The surface covered by the binder comprised a helix, the loop preceding it, and a neighbouring patch of strand, loop and short helix on a YolD-like family protein from Chengkuizengella sediminis.

Target sequence: MILPEHKERINDYQYERDRKTKPVLAEEEVNVISQQLSDSILSESEITVELFRAFGQNAFKTGTVIKIDTQLSQIRLEHEDEYEWIKFDDIVGVS

Starting sequence of the 92-residue minibinder: HNHEEKEQRRQIIKLFLNIIINLIKAIKAKLENGGSKEKAIKMAEYVREMLEDAKEEMEEQEQEQDEEEAEAFLKLYENALDLLKELMKELQ

All structures and binding effects came from computation, not measurement. Each mutant was made from the best binder so far, termed the parent.

With Phe16 to Tyr, Ile19 to Gln and Asp53 to Ala, the predicted interaction was weakened. In the parent, Phe16 and Ile19 both lay against target Phe88, and Asp53 hydrogen-bonded to target Thr70 and Gln71. The mutant could not be placed reliably; added polarity beside the aromatic ring or loss of those bonds may have been responsible.

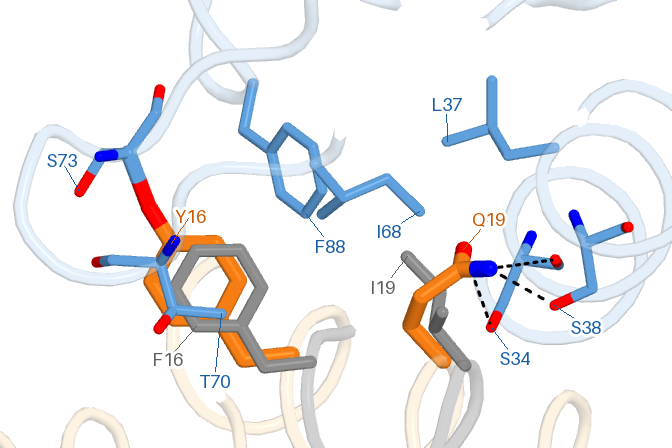
Ile19 to Gln and Phe16 to Tyr near target Ile68, Thr70 and Phe88, with old side chains gray, new ones orange and target residues blue. Only one of the repeated predictions is pictured each time, with dashes for its possible hydrogen bonds; the text counts only contacts that most of the models share.

Changing Asp53 to Glu and Glu57 to Met seemed to do little to computed binding, and the parent was kept. Glu53 retained the hydrogen bond to target Thr70 but not to Gln71, while Met57 only grazed the target.

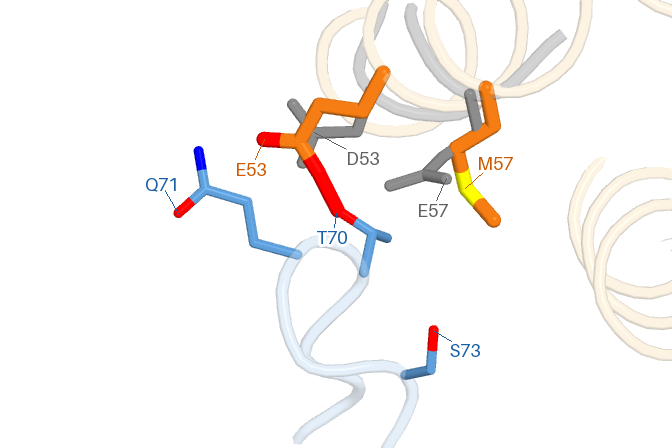
Asp53 to Glu and Glu57 to Met near target Thr70, Gln71 and Ser73.

Against the parent, Ile12 to Pro, Asn18 to Leu and Asp53 to Glu likely won on predicted binding, and all three were carried forward. Pro12 gave up most of the packing against target Phe88, Leu18 lost a hydrogen bond to target Asn31, and Glu53 bonded to target Thr70 alone. Binder Ile27 and Lys39 gained contacts with target Leu42 as binder Leu23 lost one. These exchanges did not clearly explain the gain.

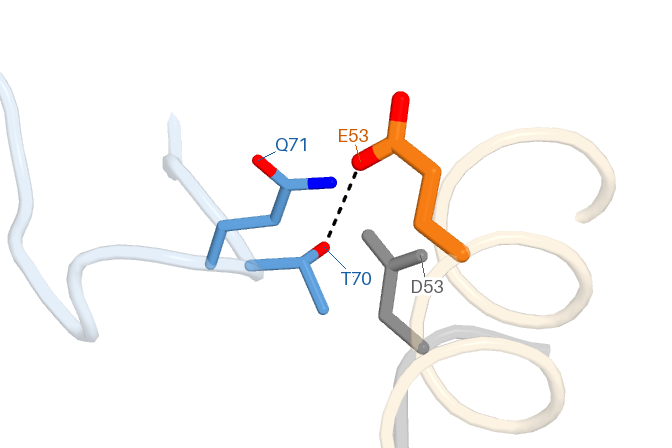
Asp53 to Glu beside target Thr70 and Gln71.

For modelled binding, Leu18 to Arg, Leu23 to Asp and Lys30 to Glu were together highly detrimental, leaving no dependable pose. Leu23 had rested on target Ser38 and Lys30 on target Leu42, an uncharged patch that plausibly suited carboxylates poorly.

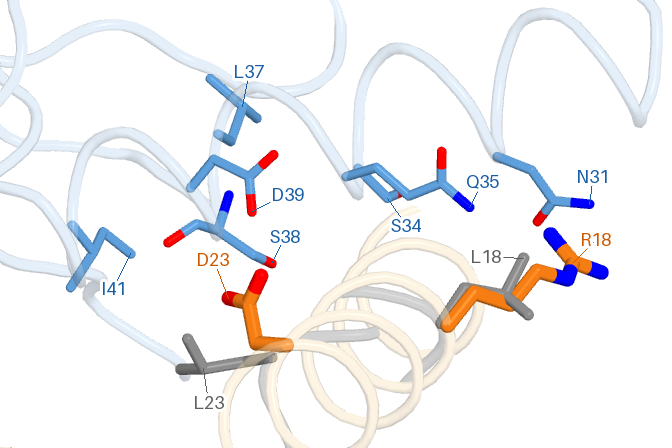
Leu23 to Asp and Leu18 to Arg, overlaid on the parent's pose, near target Asn31, Ser34 and Ser38.

The Leu18 to Ile mutant was predicted to be a worse binder than the parent. Both side chains merely brushed target Val30, Asn31 and Ser34, so contacts offered no explanation. Isoleucine branches at its β-carbon and may have suited the binder's first helix less well.

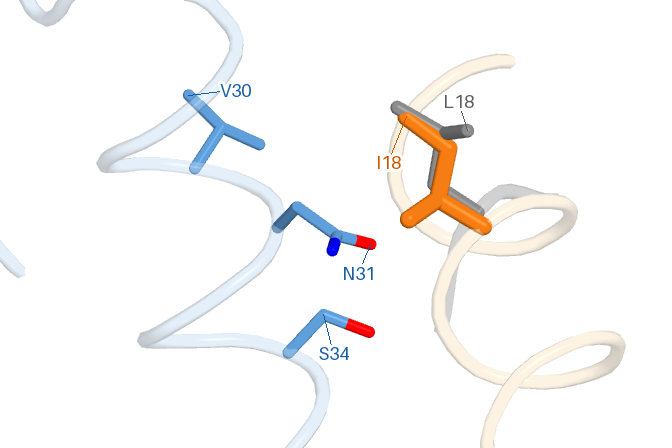
Leu18 to Ile beside target Val30, Asn31 and Ser34.

The effect of Leu18 to Ile with Ile19 to Ser was a large reduction in expected binding, and the pose became uncertain. The loss exceeded that from Ile18 alone, suggesting that small, polar serine could not replace the packing of Ile19 against target Ser34 and Phe88.

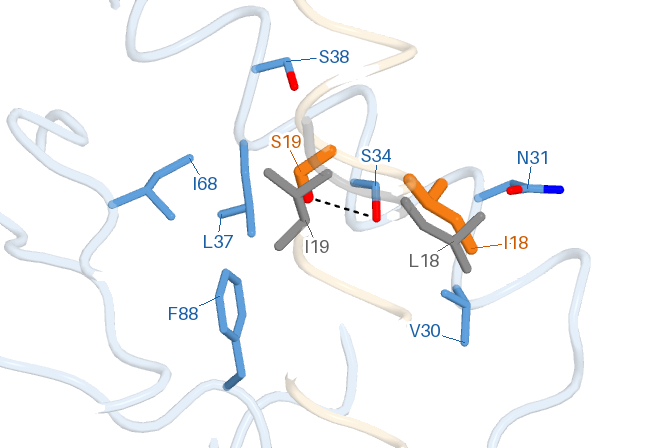
Ile19 to Ser and Leu18 to Ile near target Ser34, Leu37 and Phe88.

With Gln8 to Arg and Ala26 to Gly, the computed interaction was greatly strengthened, and this mutant became the parent. Gln8 had lacked a steady partner, whereas the longer arginine hydrogen-bonded to the backbone of target Lys22 and lay against Val24 in the same loop. Gly26, like alanine, scarcely reached target Leu42. Arginine was thus the likelier contributor, although neither mutation was tested alone.

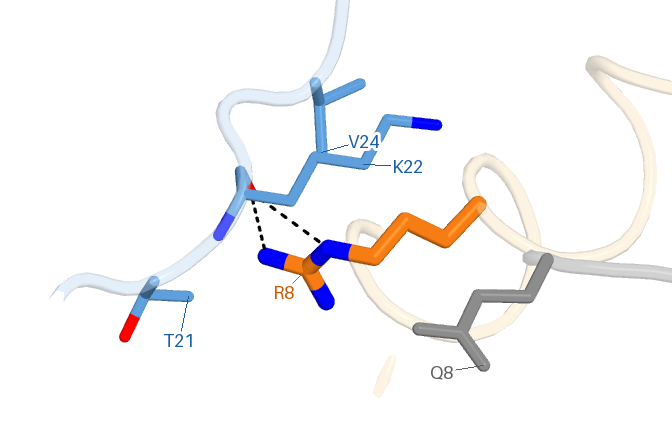
Gln8 to Arg near target Thr21, Lys22 and Val24, with the old binder overlaid on the new pose.

Changing Gln11 to Phe and Leu23 to Lys seemed to hurt predicted binding badly, and no reliable placement emerged. A phenyl ring could not reproduce the hydrogen bond from Gln11 to the backbone of target Leu25, and lysine brought a charge where Leu23 had met target Ser38, Ile41 and Leu42.

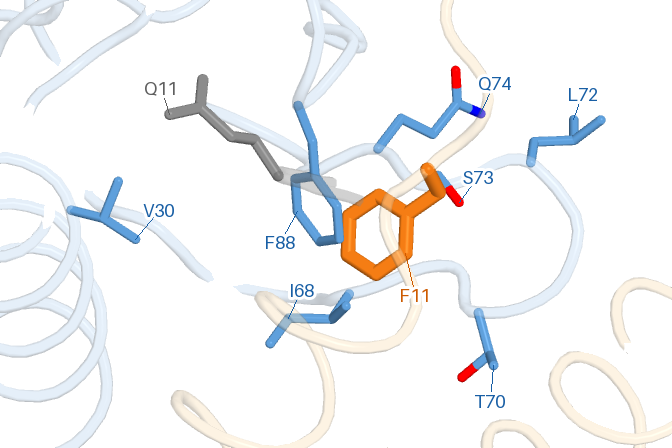
Gln11 to Phe, overlaid on the parent's pose, with target Val30, Thr70 and Phe88.

Against the parent, Leu18 to Val, Asn22 to His and Glu53 to Arg likely lost heavily on modelled binding. Val18 settled against target Ser34, but His22 hydrogen-bonded to target Gln35 instead of Ser34, and Arg53 lost the bond to target Thr70. Their separate costs were unresolved.

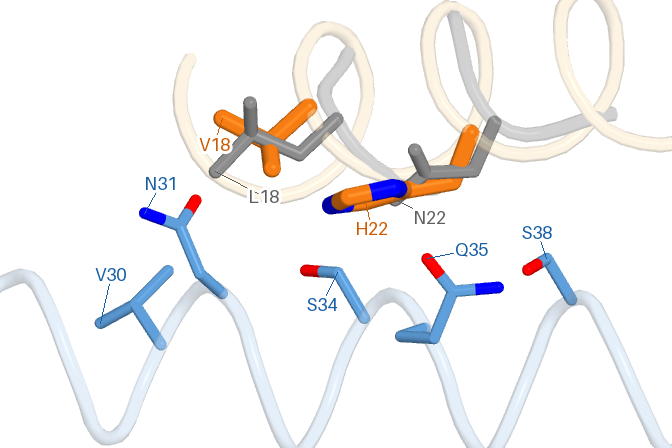
Asn22 to His and Leu18 to Val near target Ser34 and Gln35.

As far as predicted binding went, Leu18 to Val alone was highly detrimental. Position 18 remained peripheral, but binder Leu15 lost contact with target Ser34, and binder Ile19 with target Leu37 and Ser38. As with isoleucine, β-branching may have been unfavourable in the helix, here also disturbing neighbouring packing.

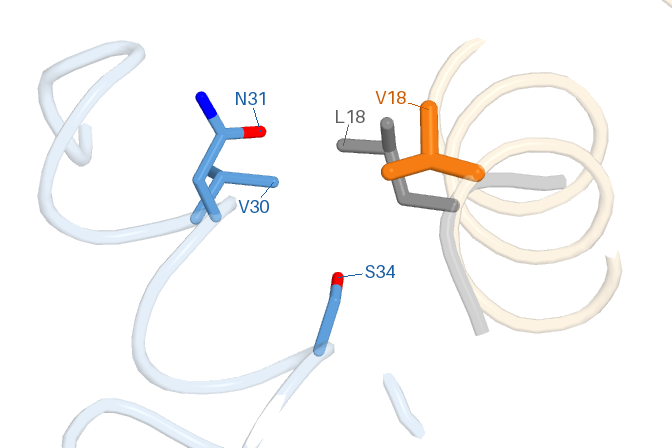
Leu18 to Val beside target Val30, Asn31 and Ser34.

The mutant carrying Arg8 to Trp and Lys30 to Leu was computed to be a far worse binder than the parent. Hydrogen bonds to the target backbone at Lys22 and Leu42 disappeared, Trp8 found no steady partner, and the pose shifted. Hydrophobic bulk apparently did not replace these polar links at opposite ends of the site.

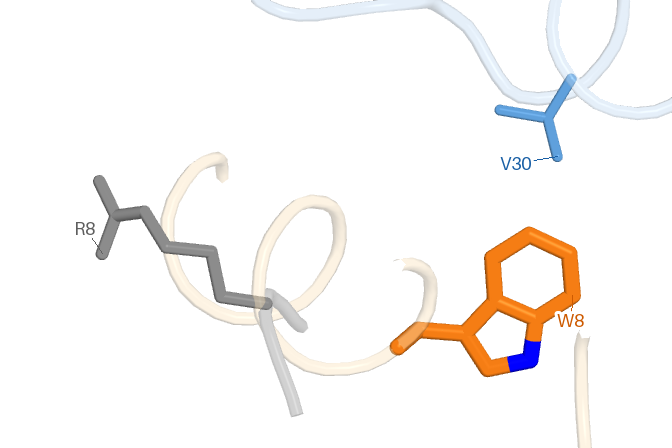
Arg8 to Trp with target Val30, the old binder overlaid on the new pose.

The effect of Arg8 to Pro, Leu23 to Glu and Tyr46 to Asn was a large reduction in predicted binding. Pro8 released the target loop, Glu23 kept only target Ile41, and Asn46, presumably too short, lost the tyrosine's hydrogen bond to the backbone of target Ile68.

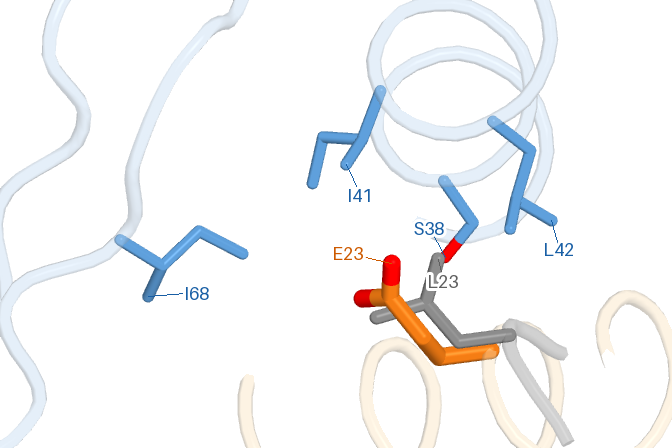
Leu23 to Glu near target Ser38, Ile41 and Leu42.

In the Ala54 to Ser mutant, the modelled interaction was strengthened, making it the new parent. Alanine had grazed target Thr70, serine made no steady contact, and binder Lys30 lost its hydrogen bond to target Leu42. The contacts therefore left the improvement unexplained.

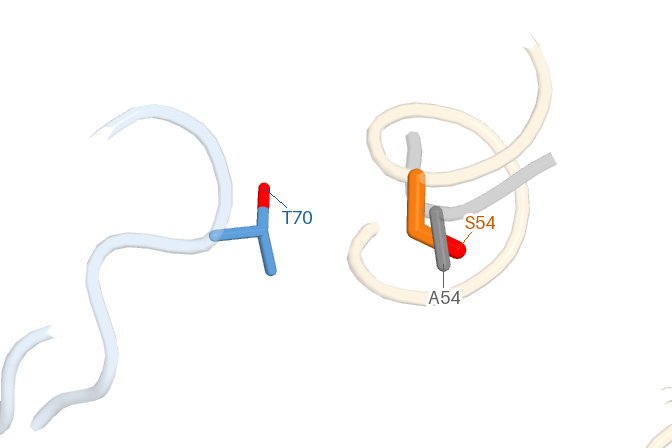
Ala54 to Ser near target Thr70.

Changing Gln11 to Asn, Leu15 to Ile and Ile20 to Phe seemed to hurt computed binding severely. The shorter Asn11 no longer reached target Val24 or Leu25. Leu15 had touched target Ile33, Ser34, Leu37 and Phe88, of which Ile15 retained only Phe88. New packing of Phe20 against target Thr70 evidently did not compensate.

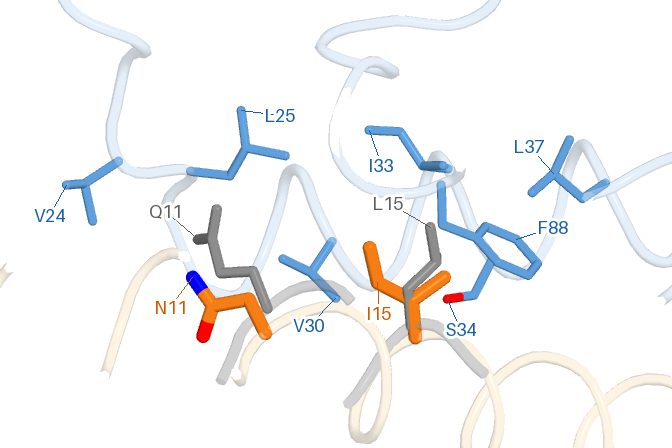
Leu15 to Ile and Gln11 to Asn near target Val24, Leu25, Ile33 and Phe88.

Against the parent, Leu23 to Lys likely lost by a wide margin on predicted binding, and the complex could not be modelled confidently. This single mutation supported the inference that charge was poorly tolerated where leucine had covered the hydrophobic target residues Ile41 and Leu42.

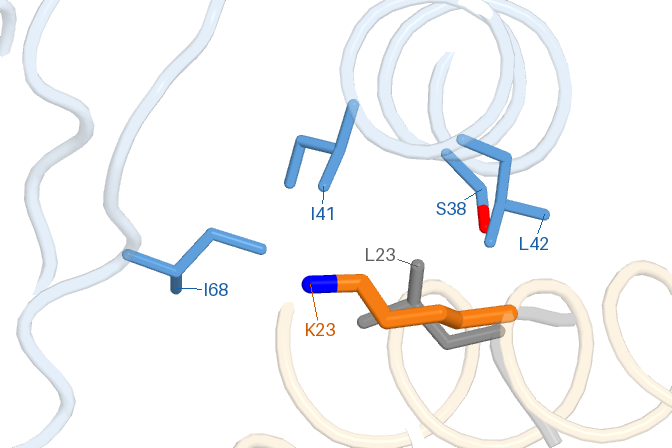
Leu23 to Lys near target Ser38, Ile41 and Leu42.

For expected binding, Gln11 to Asn with Leu15 to Ile was detrimental, though less so than with Phe20 included. Asn11 again lost the backbone of target Leu25, and Ile15 kept only target Phe88. Because both mutations preserved chemical character, length and shape probably mattered.

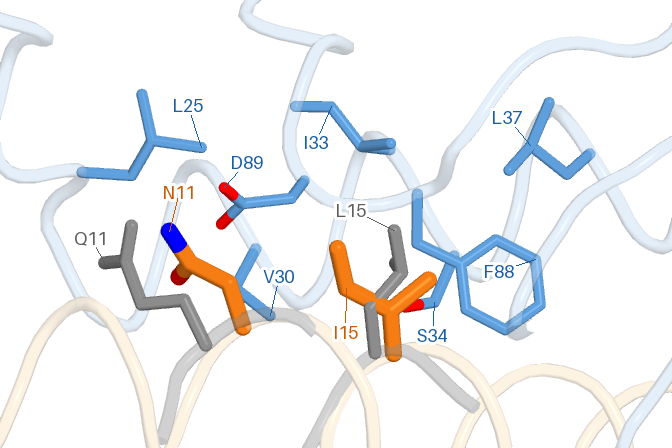
Leu15 to Ile and Gln11 to Asn near target Leu25, Leu37 and Phe88.

The mutant carrying Glu7 to Arg and Leu15 to Gln was predicted to bind worse than the parent. Position 7 stayed against target Val24 despite the charge reversal. Gln15 hydrogen-bonded to target Ser34 but left Ile33 and Leu37, while binder Gln11 lost target Leu25. The new bond was apparently a poor exchange for these contacts.

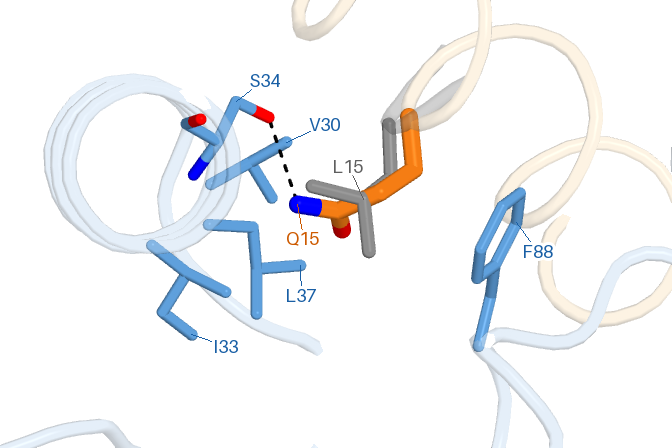
Leu15 to Gln near target Ile33, Ser34, Leu37 and Phe88.

The effect of Ile19 to Pro and Lys30 to Arg was a large reduction in computed binding. Arg30 added a hydrogen bond to target Ser43, but Pro19 traded target Leu37 and Phe88 for Ile68, and the shifted binder lost contacts with the target loop. A mid-helix proline may have distorted the binding face.

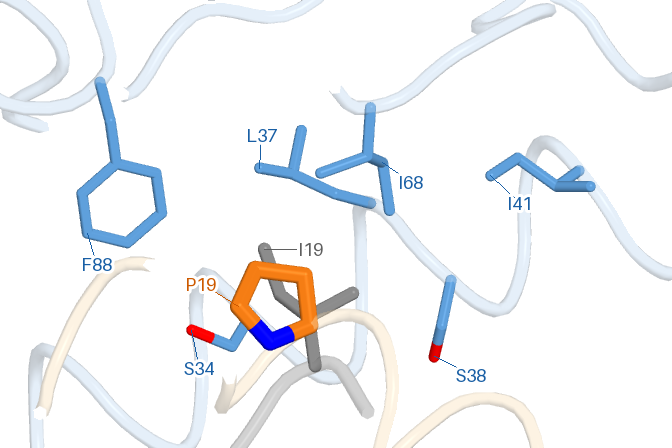
Ile19 to Pro near target Ser34, Leu37, Ile68 and Phe88.

The best design carried Gln8 to Arg, Ile12 to Pro, Asn18 to Leu, Ala26 to Gly, Asp53 to Glu and Ala54 to Ser. Its interface was modelled confidently, and its predicted binding far exceeded that of the start.

Final sequence: HNHEEKERRRQPIKLFLLIIINLIKGIKAKLENGGSKEKAIKMAEYVREMLEESKEEMEEQEQEQDEEEAEAFLKLYENALDLLKELMKELQ

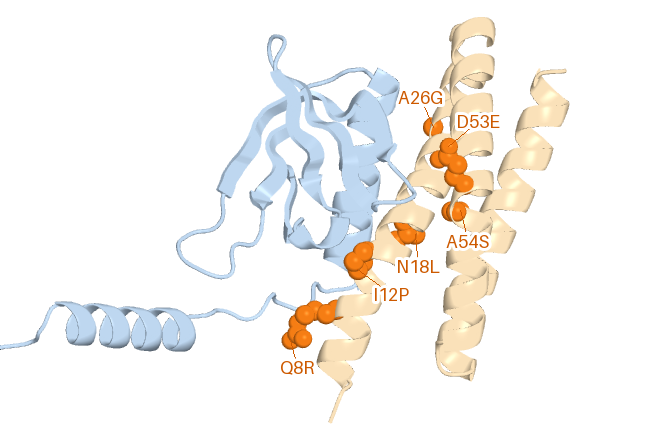
The final complex, with the target pale blue, the binder pale orange and side chains differing from the start as orange spheres.

Overall, the predictions favoured a hydrophobic stripe on the binder's first helix: Leu15, Phe16 and Ile19 around target Phe88, and Leu23 against target Ile41 and Leu42. Around it they favoured long hydrogen-bonding side chains, with Arg8, Gln11 and Tyr46 reaching the target backbone at Lys22, Leu25 and Ile68, respectively, and an acidic residue at binder position 53 meeting target Thr70. They most directly disfavoured lysine at binder position 23 and β-branched replacements for Leu18. Less certainly, because the mutations came in combinations, they argued against acids at 23, polar residues at 15 or 19, isoleucine at 15, proline at 19, and replacing Arg8 or Gln11.